# Side-chain swaps in a nanobody against a thioesterase family protein

The target, a thioesterase family protein from Gammaproteobacteria: MFEFHIDPRFSETDALGHINNTVLPVWFEAARADLFRLVHPRLTRDDWPMILASIKVDFIDQIHLGGGVTIRTGIQKIGTKSFTVEQQAFQHDKLVARGEAVLVWFDYRQQTSQPIPEEVRLLLQPHLLENSPA

The starting nanobody, numbered sequentially rather than by an antibody scheme: QVQLVESGGGLVQPGGSLRLSCAASGFTLGNYYLTWVRQAPGKGPEWIATIFVEGLPLYADSTKGRFTISRDNAKNTLYLQMTSLKPEDTALYYCARNKRTFDPMGDYDYRGPGTQVTVSS

All structures and outcomes described here were computed, not measured.

## CDR1 and the target loop around R9

The first step, G30S in the nanobody's CDR1, was expected to weaken binding. The glycine had only grazed target R9, whereas serine formed a hydrogen bond to it. Elsewhere, the backbone of binder P104 gained a hydrogen bond to target R45. These added contacts did not explain the decline, and the starting design remained the incumbent, meaning the best design so far.

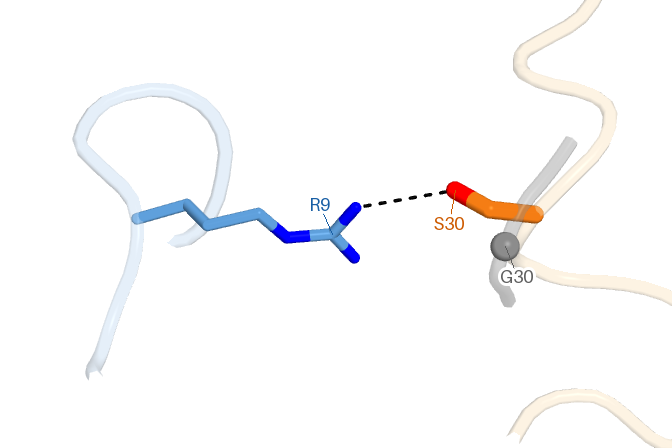
G30S beside target R9, with the old side chain in gray, the new one in orange and the target in blue. Throughout, dashed lines are the polar contacts of just the one model drawn; the text follows the consensus of the predictions, so the two can differ.

The T28Q variant's affinity for the target was estimated to be close to that of the incumbent. Threonine at this CDR1 position made only glancing contact with target S11, and the longer glutamine did the same. The position probably lay too near the rim for either polar side chain to contribute much, and T28 stayed.

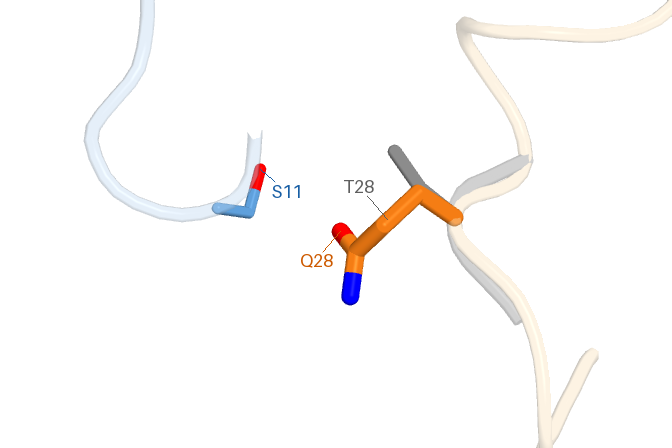
The T28Q swap next to target S11.

Following L29F, also in CDR1, the target was predicted to be bound better than by the incumbent. Neither leucine nor phenylalanine made lasting contact with the target, but binder P104 gained its backbone hydrogen bond to target R45, while binder N31 lost its bond to target R9. Phenylalanine here commonly tucks into the body of an antibody domain and supports CDR1, so the benefit may have come through loop shape. This variant became the incumbent.

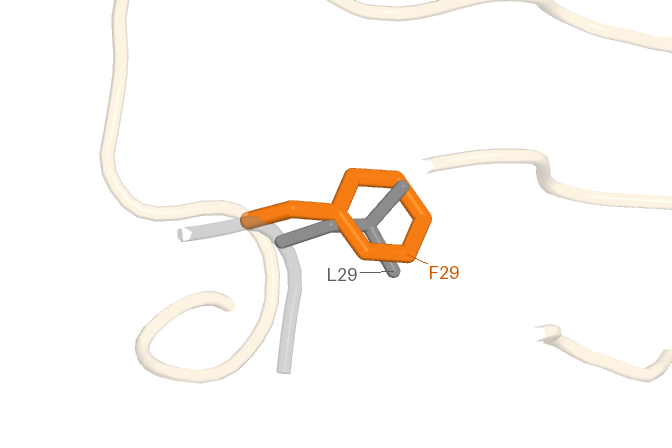
The L29F swap, with no target residue near enough to be drawn.

G30S, now made alongside F29, was expected to improve binding. Glycine had no persistent target contact in this background, and serine again formed a hydrogen bond to target R9. The same swap and the same bond had thus accompanied opposite outcomes, which suggested that the neighboring binder residue determined how well the loop accommodated serine. The new incumbent carried both L29F and G30S.

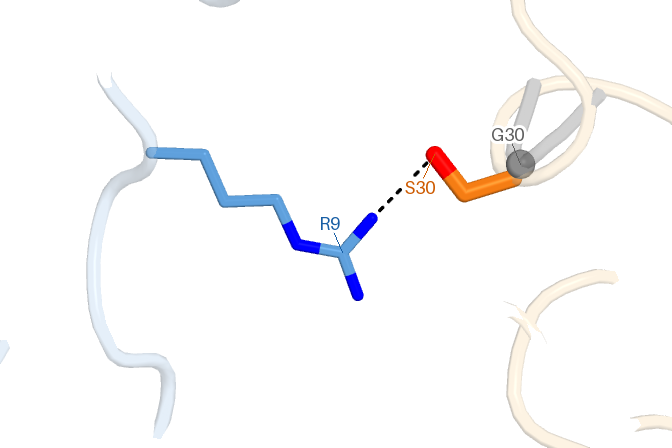
The G30S swap shown with target R9.

## CDR1 and CDR2 along the target surface from E29 to W48

The affinity of the L58N variant was estimated to be far lower than the incumbent's. In CDR2, L58 had rested against target L43 and W48, and with asparagine the complex could not be modelled reliably. Asparagine is near leucine in size, but its amide needs hydrogen-bond partners, which this largely nonpolar patch probably could not supply.

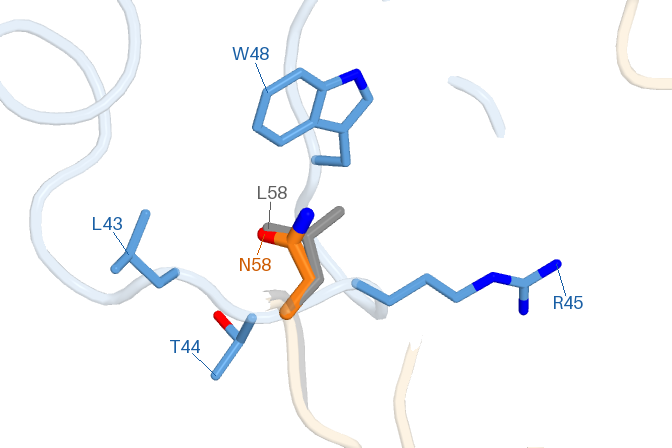
L58N laid onto the incumbent's pose, with target L43, T44, R45 and W48.

With Y33N in CDR1, the target was predicted to be bound much more weakly. Binder Y33 had both lain against target E29 and formed a hydrogen bond to it, while the variant had no dependable placement. Asparagine can also donate hydrogen bonds, so the likely losses were tyrosine's reach and the broad face of its ring. Y33 was kept.

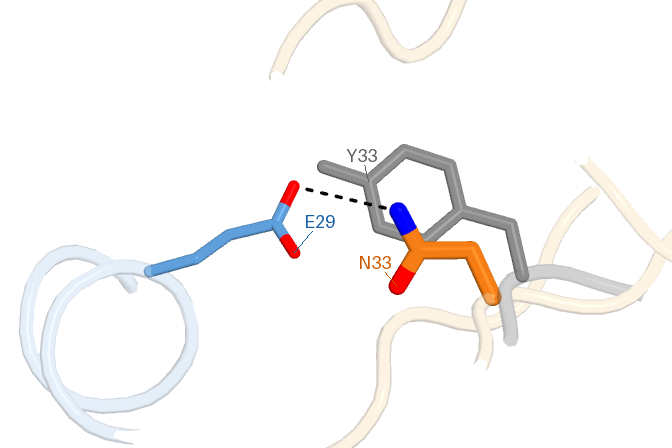
The binder's Y33N swap beside target E29.

L56S was expected to weaken binding sharply. This CDR2 leucine had nestled against target F36, R37 and L43, where a helix gives way to a loop. With serine, the nanobody's position on the target became uncertain. A small hydroxyl side chain presumably could not cover the nonpolar surface that leucine had, and the incumbent stood.

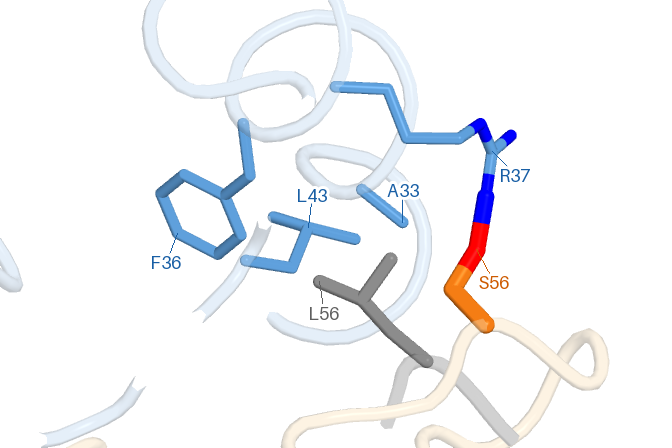
The L56S swap among target A33, F36, R37 and L43.

For F52Y, also in CDR2, the estimated affinity fell far below the incumbent's. Binder F52 had pressed against the aromatic side chains of target F36 and W48, and no trustworthy arrangement emerged for the variant. Tyrosine differs by only a hydroxyl, which may have lacked either room or a polar partner. Even this conservative swap was rejected.

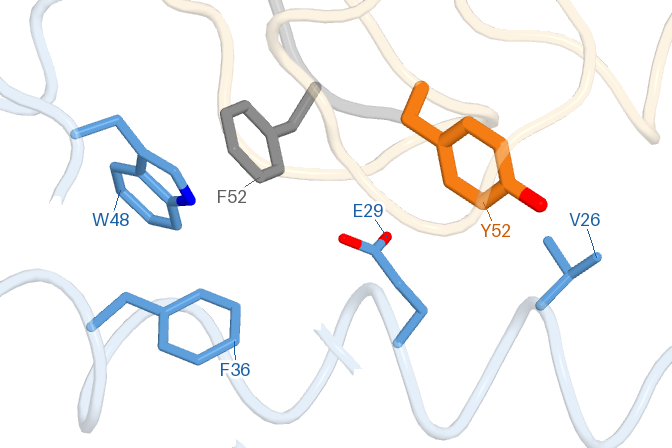
The binder's F52Y swap with target V26, E29, F36 and W48.

## The packing side chains of CDR3 and CDR2

After F102N in CDR3, the nanobody was predicted to hold the target far less well than the incumbent did. F102 had spanned target P25, V26, E29 and L52, but asparagine kept only the contact with target L52. A backbone-to-backbone hydrogen bond between binder Y59 and target R45 also disappeared. The large ring seemed necessary to bridge the target's helix and strand, and it was retained.

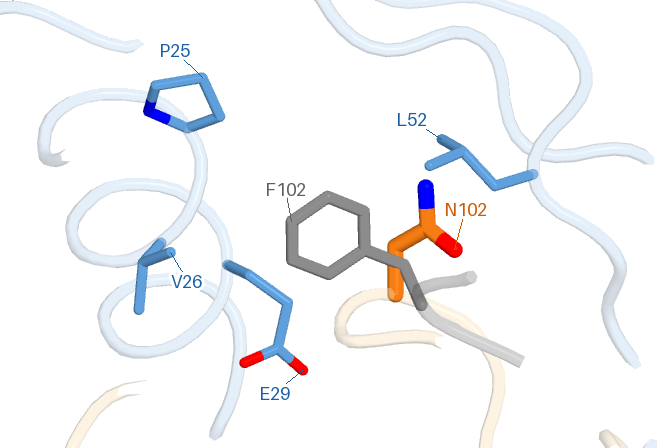
The F102N swap with target P25, V26, E29 and L52.

Back in CDR2, L56Q was expected to reduce binding greatly. Leucine's contacts with target F36, R37 and L43 gave way to a complex too uncertain to interpret. Glutamine has much more bulk than the serine tried earlier, so small size alone was unlikely to account for both results. The loss of hydrophobic character was a plausible common cause.

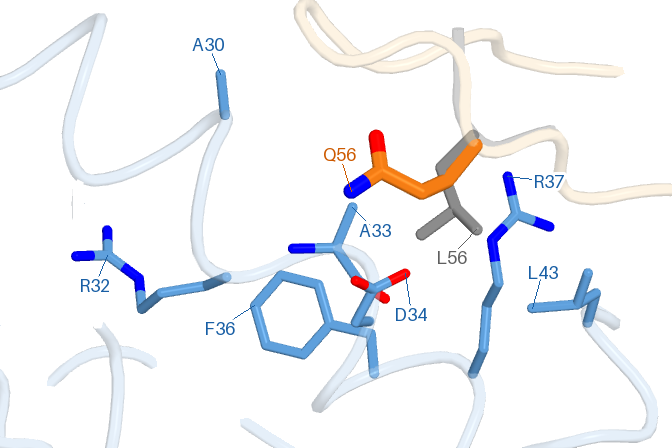
L56Q laid onto the incumbent's pose, among target residues including A33, F36, R37 and L43.

The F52R variant's affinity was estimated to be much lower than that of the incumbent. The swap removed the ring that had met target F36 and W48, and no convincing binding mode remained. Arginine can stack on aromatic rings, but burying its charge is costly. Taken with F52Y, this suggested a site that favored a wholly nonpolar ring.

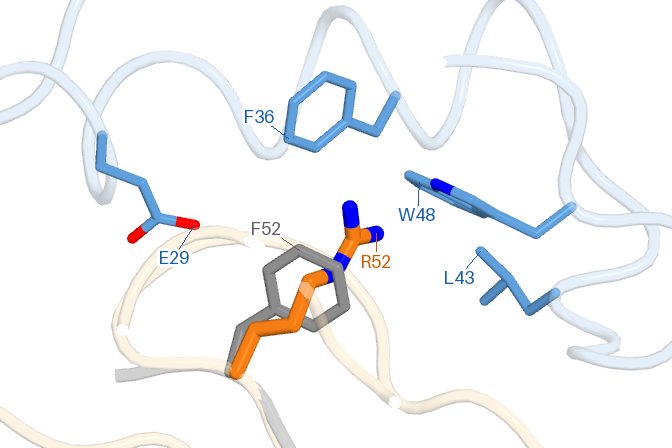
The binder's F52R swap laid onto the incumbent's pose, with target E29, F36, L43 and W48.

Following M105F in CDR3, the target was predicted to be bound far worse. Methionine had fitted among target R45, W48 and Y108, whereas the phenylalanine variant could not be placed with any certainty. Both residues are hydrophobic, so shape was the likelier problem: a flexible, unbranched chain can follow a crevice that excludes a rigid ring. M105 stayed.

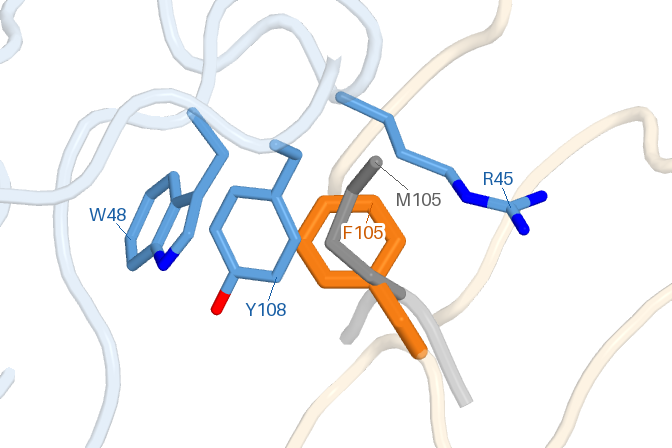
The M105F swap among target R45, W48 and Y108.

D103F, in the same loop, was expected to weaken binding severely. The aspartate had formed a hydrogen bond to target Y108, and the variant gave no reliable model of the complex. Phenylalanine cannot make that bond, and its bulk may also have disturbed the loop presenting binder F102 and M105. This step could not separate those effects, and it left the incumbent unchanged.

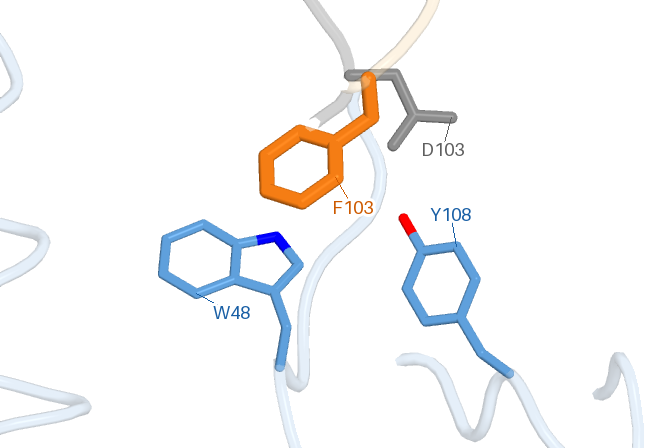
D103F laid onto the incumbent's pose, with target W48 and Y108.

## CDR2 between the target helix and the R45 loop

The V53L variant's affinity was estimated to be higher than the incumbent's. Valine had touched target A30, while the longer leucine lay against target V26, a helical turn away. Binder E54 gained a salt bridge with target R9, binder F52 gained contact with target E29, and framework W47 of the binder reached target T44.

In exchange, binder E54 left target F4, binder L56 left target L43, and the backbone bond between binder Y59 and target R45 was lost. The benefit probably reflected a resettling of CDR2 and could not be assigned to any one contact. V53L joined L29F and G30S in the incumbent.

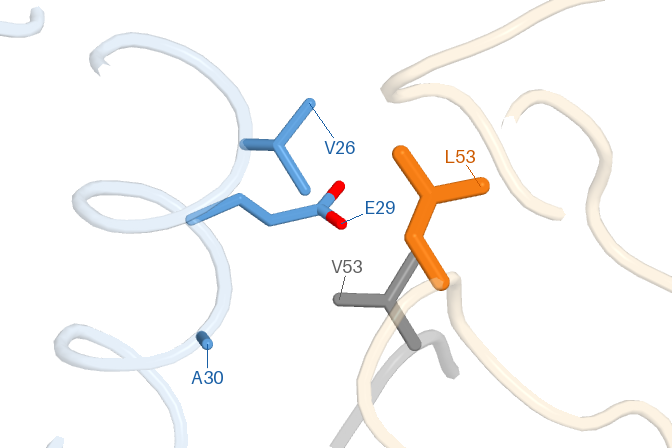
The V53L swap beside target V26, E29 and A30.

After T50E in CDR2, the target was predicted to be bound less well than by the incumbent. Threonine had only brushed target R45, and glutamate, despite its complementary charge, found no lasting contact. The nanobody shifted, bringing binder L53 against target A30 and binder E54 against target F4 and A33. The E54 salt bridge and the contacts that binder W47 and F52 had just gained were all lost. The longer, charged side chain may have displaced a better arrangement, and T50 was kept.

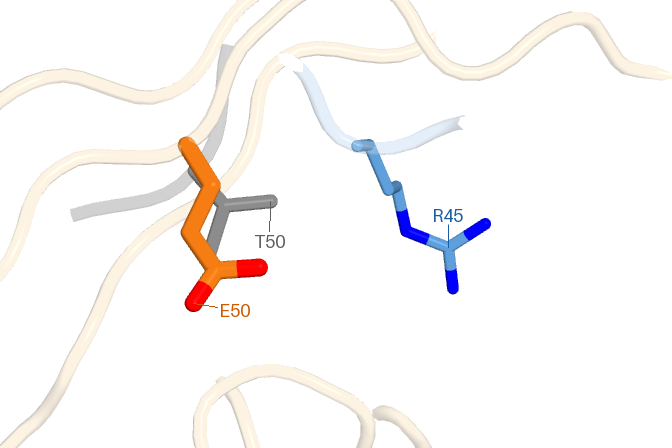
The T50E swap near target R45.

L56V was expected to weaken binding by a wide margin. In the current incumbent, L56 lay against target A33 and F36, and with valine the binding geometry was unresolved. Valine is hydrophobic but shorter, and it branches closer to the backbone. Together with the serine and glutamine results, this implied that the position needed leucine's reach and shape as well as its nonpolar surface.

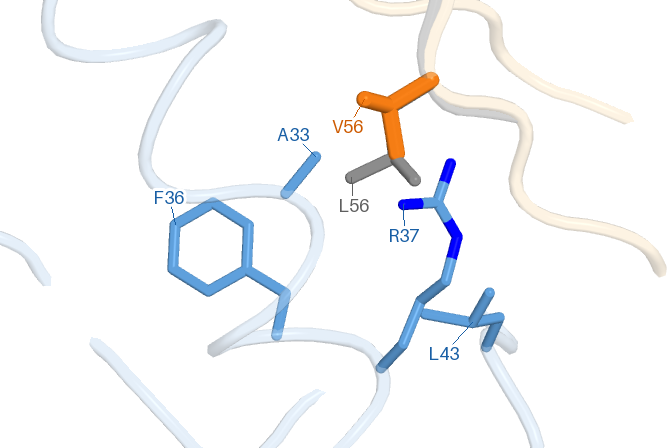
L56V laid onto the incumbent's pose, with target A33, F36, R37 and L43.

The estimated affinity of the L58M variant was lower than that of the incumbent. Methionine met target L43, T44, R45 and W48 just as leucine had, and binder L53 gained contact with target E29, so the contacts offered no clear explanation. Leucine's branched shape may have fitted more snugly. The penalty was milder than that of asparagine in the earlier background, consistent with a preference for nonpolar residues, but the swap was not kept.

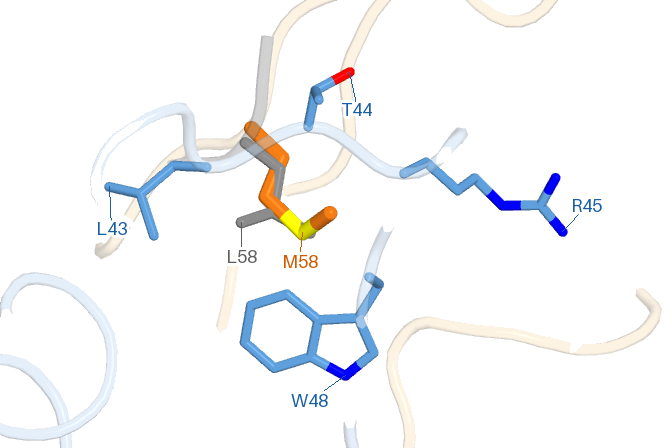
The L58M swap with target L43, T44, R45 and W48.

## The interface as a whole

The best design overall carried L29F, G30S and V53L. It was predicted to bind far better than the starting nanobody, and its interface was modelled with confidence.

Its sequence: QVQLVESGGGLVQPGGSLRLSCAASGFTFSNYYLTWVRQAPGKGPEWIATIFLEGLPLYADSTKGRFTISRDNAKNTLYLQMTSLKPEDTALYYCARNKRTFDPMGDYDYRGPGTQVTVSS

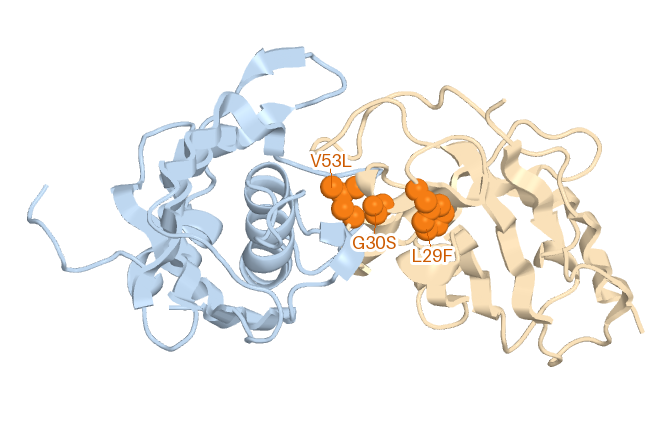
The whole final complex, with the target in pale blue, the binder in pale orange and the side chains that differ from the start as orange spheres.

The predictions favored a binder with closely fitted nonpolar side chains. In CDR2, that meant F52 against target F36 and W48, L53 against target V26, L56 against target A33 and F36, and L58 along the target loop from L43 to W48. In CDR3, it meant the F102 ring between the target's helix and strand, and flexible M105 among target R45, W48 and Y108.

Around this core, the favored polar residues were binder Y33, bonded to target E29, and binder D103, bonded to target Y108. Binder E54 and D61 formed salt bridges with target R9 and R42, respectively, although neither was tested by a swap. In CDR1, phenylalanine was preferred at position 29, and serine at position 30 helped only in its company.

The swaps to avoid, according to the predictions, were those putting polar or charged groups at binder positions 52, 56, 58 and 102, a short amide at 33, glutamate at 50, or phenylalanine at 103 or 105. Similar chemistry was no guarantee either: F52Y, L56V and L58M all lowered predicted binding, suggesting that this target selected for side-chain shape as well as hydrophobicity.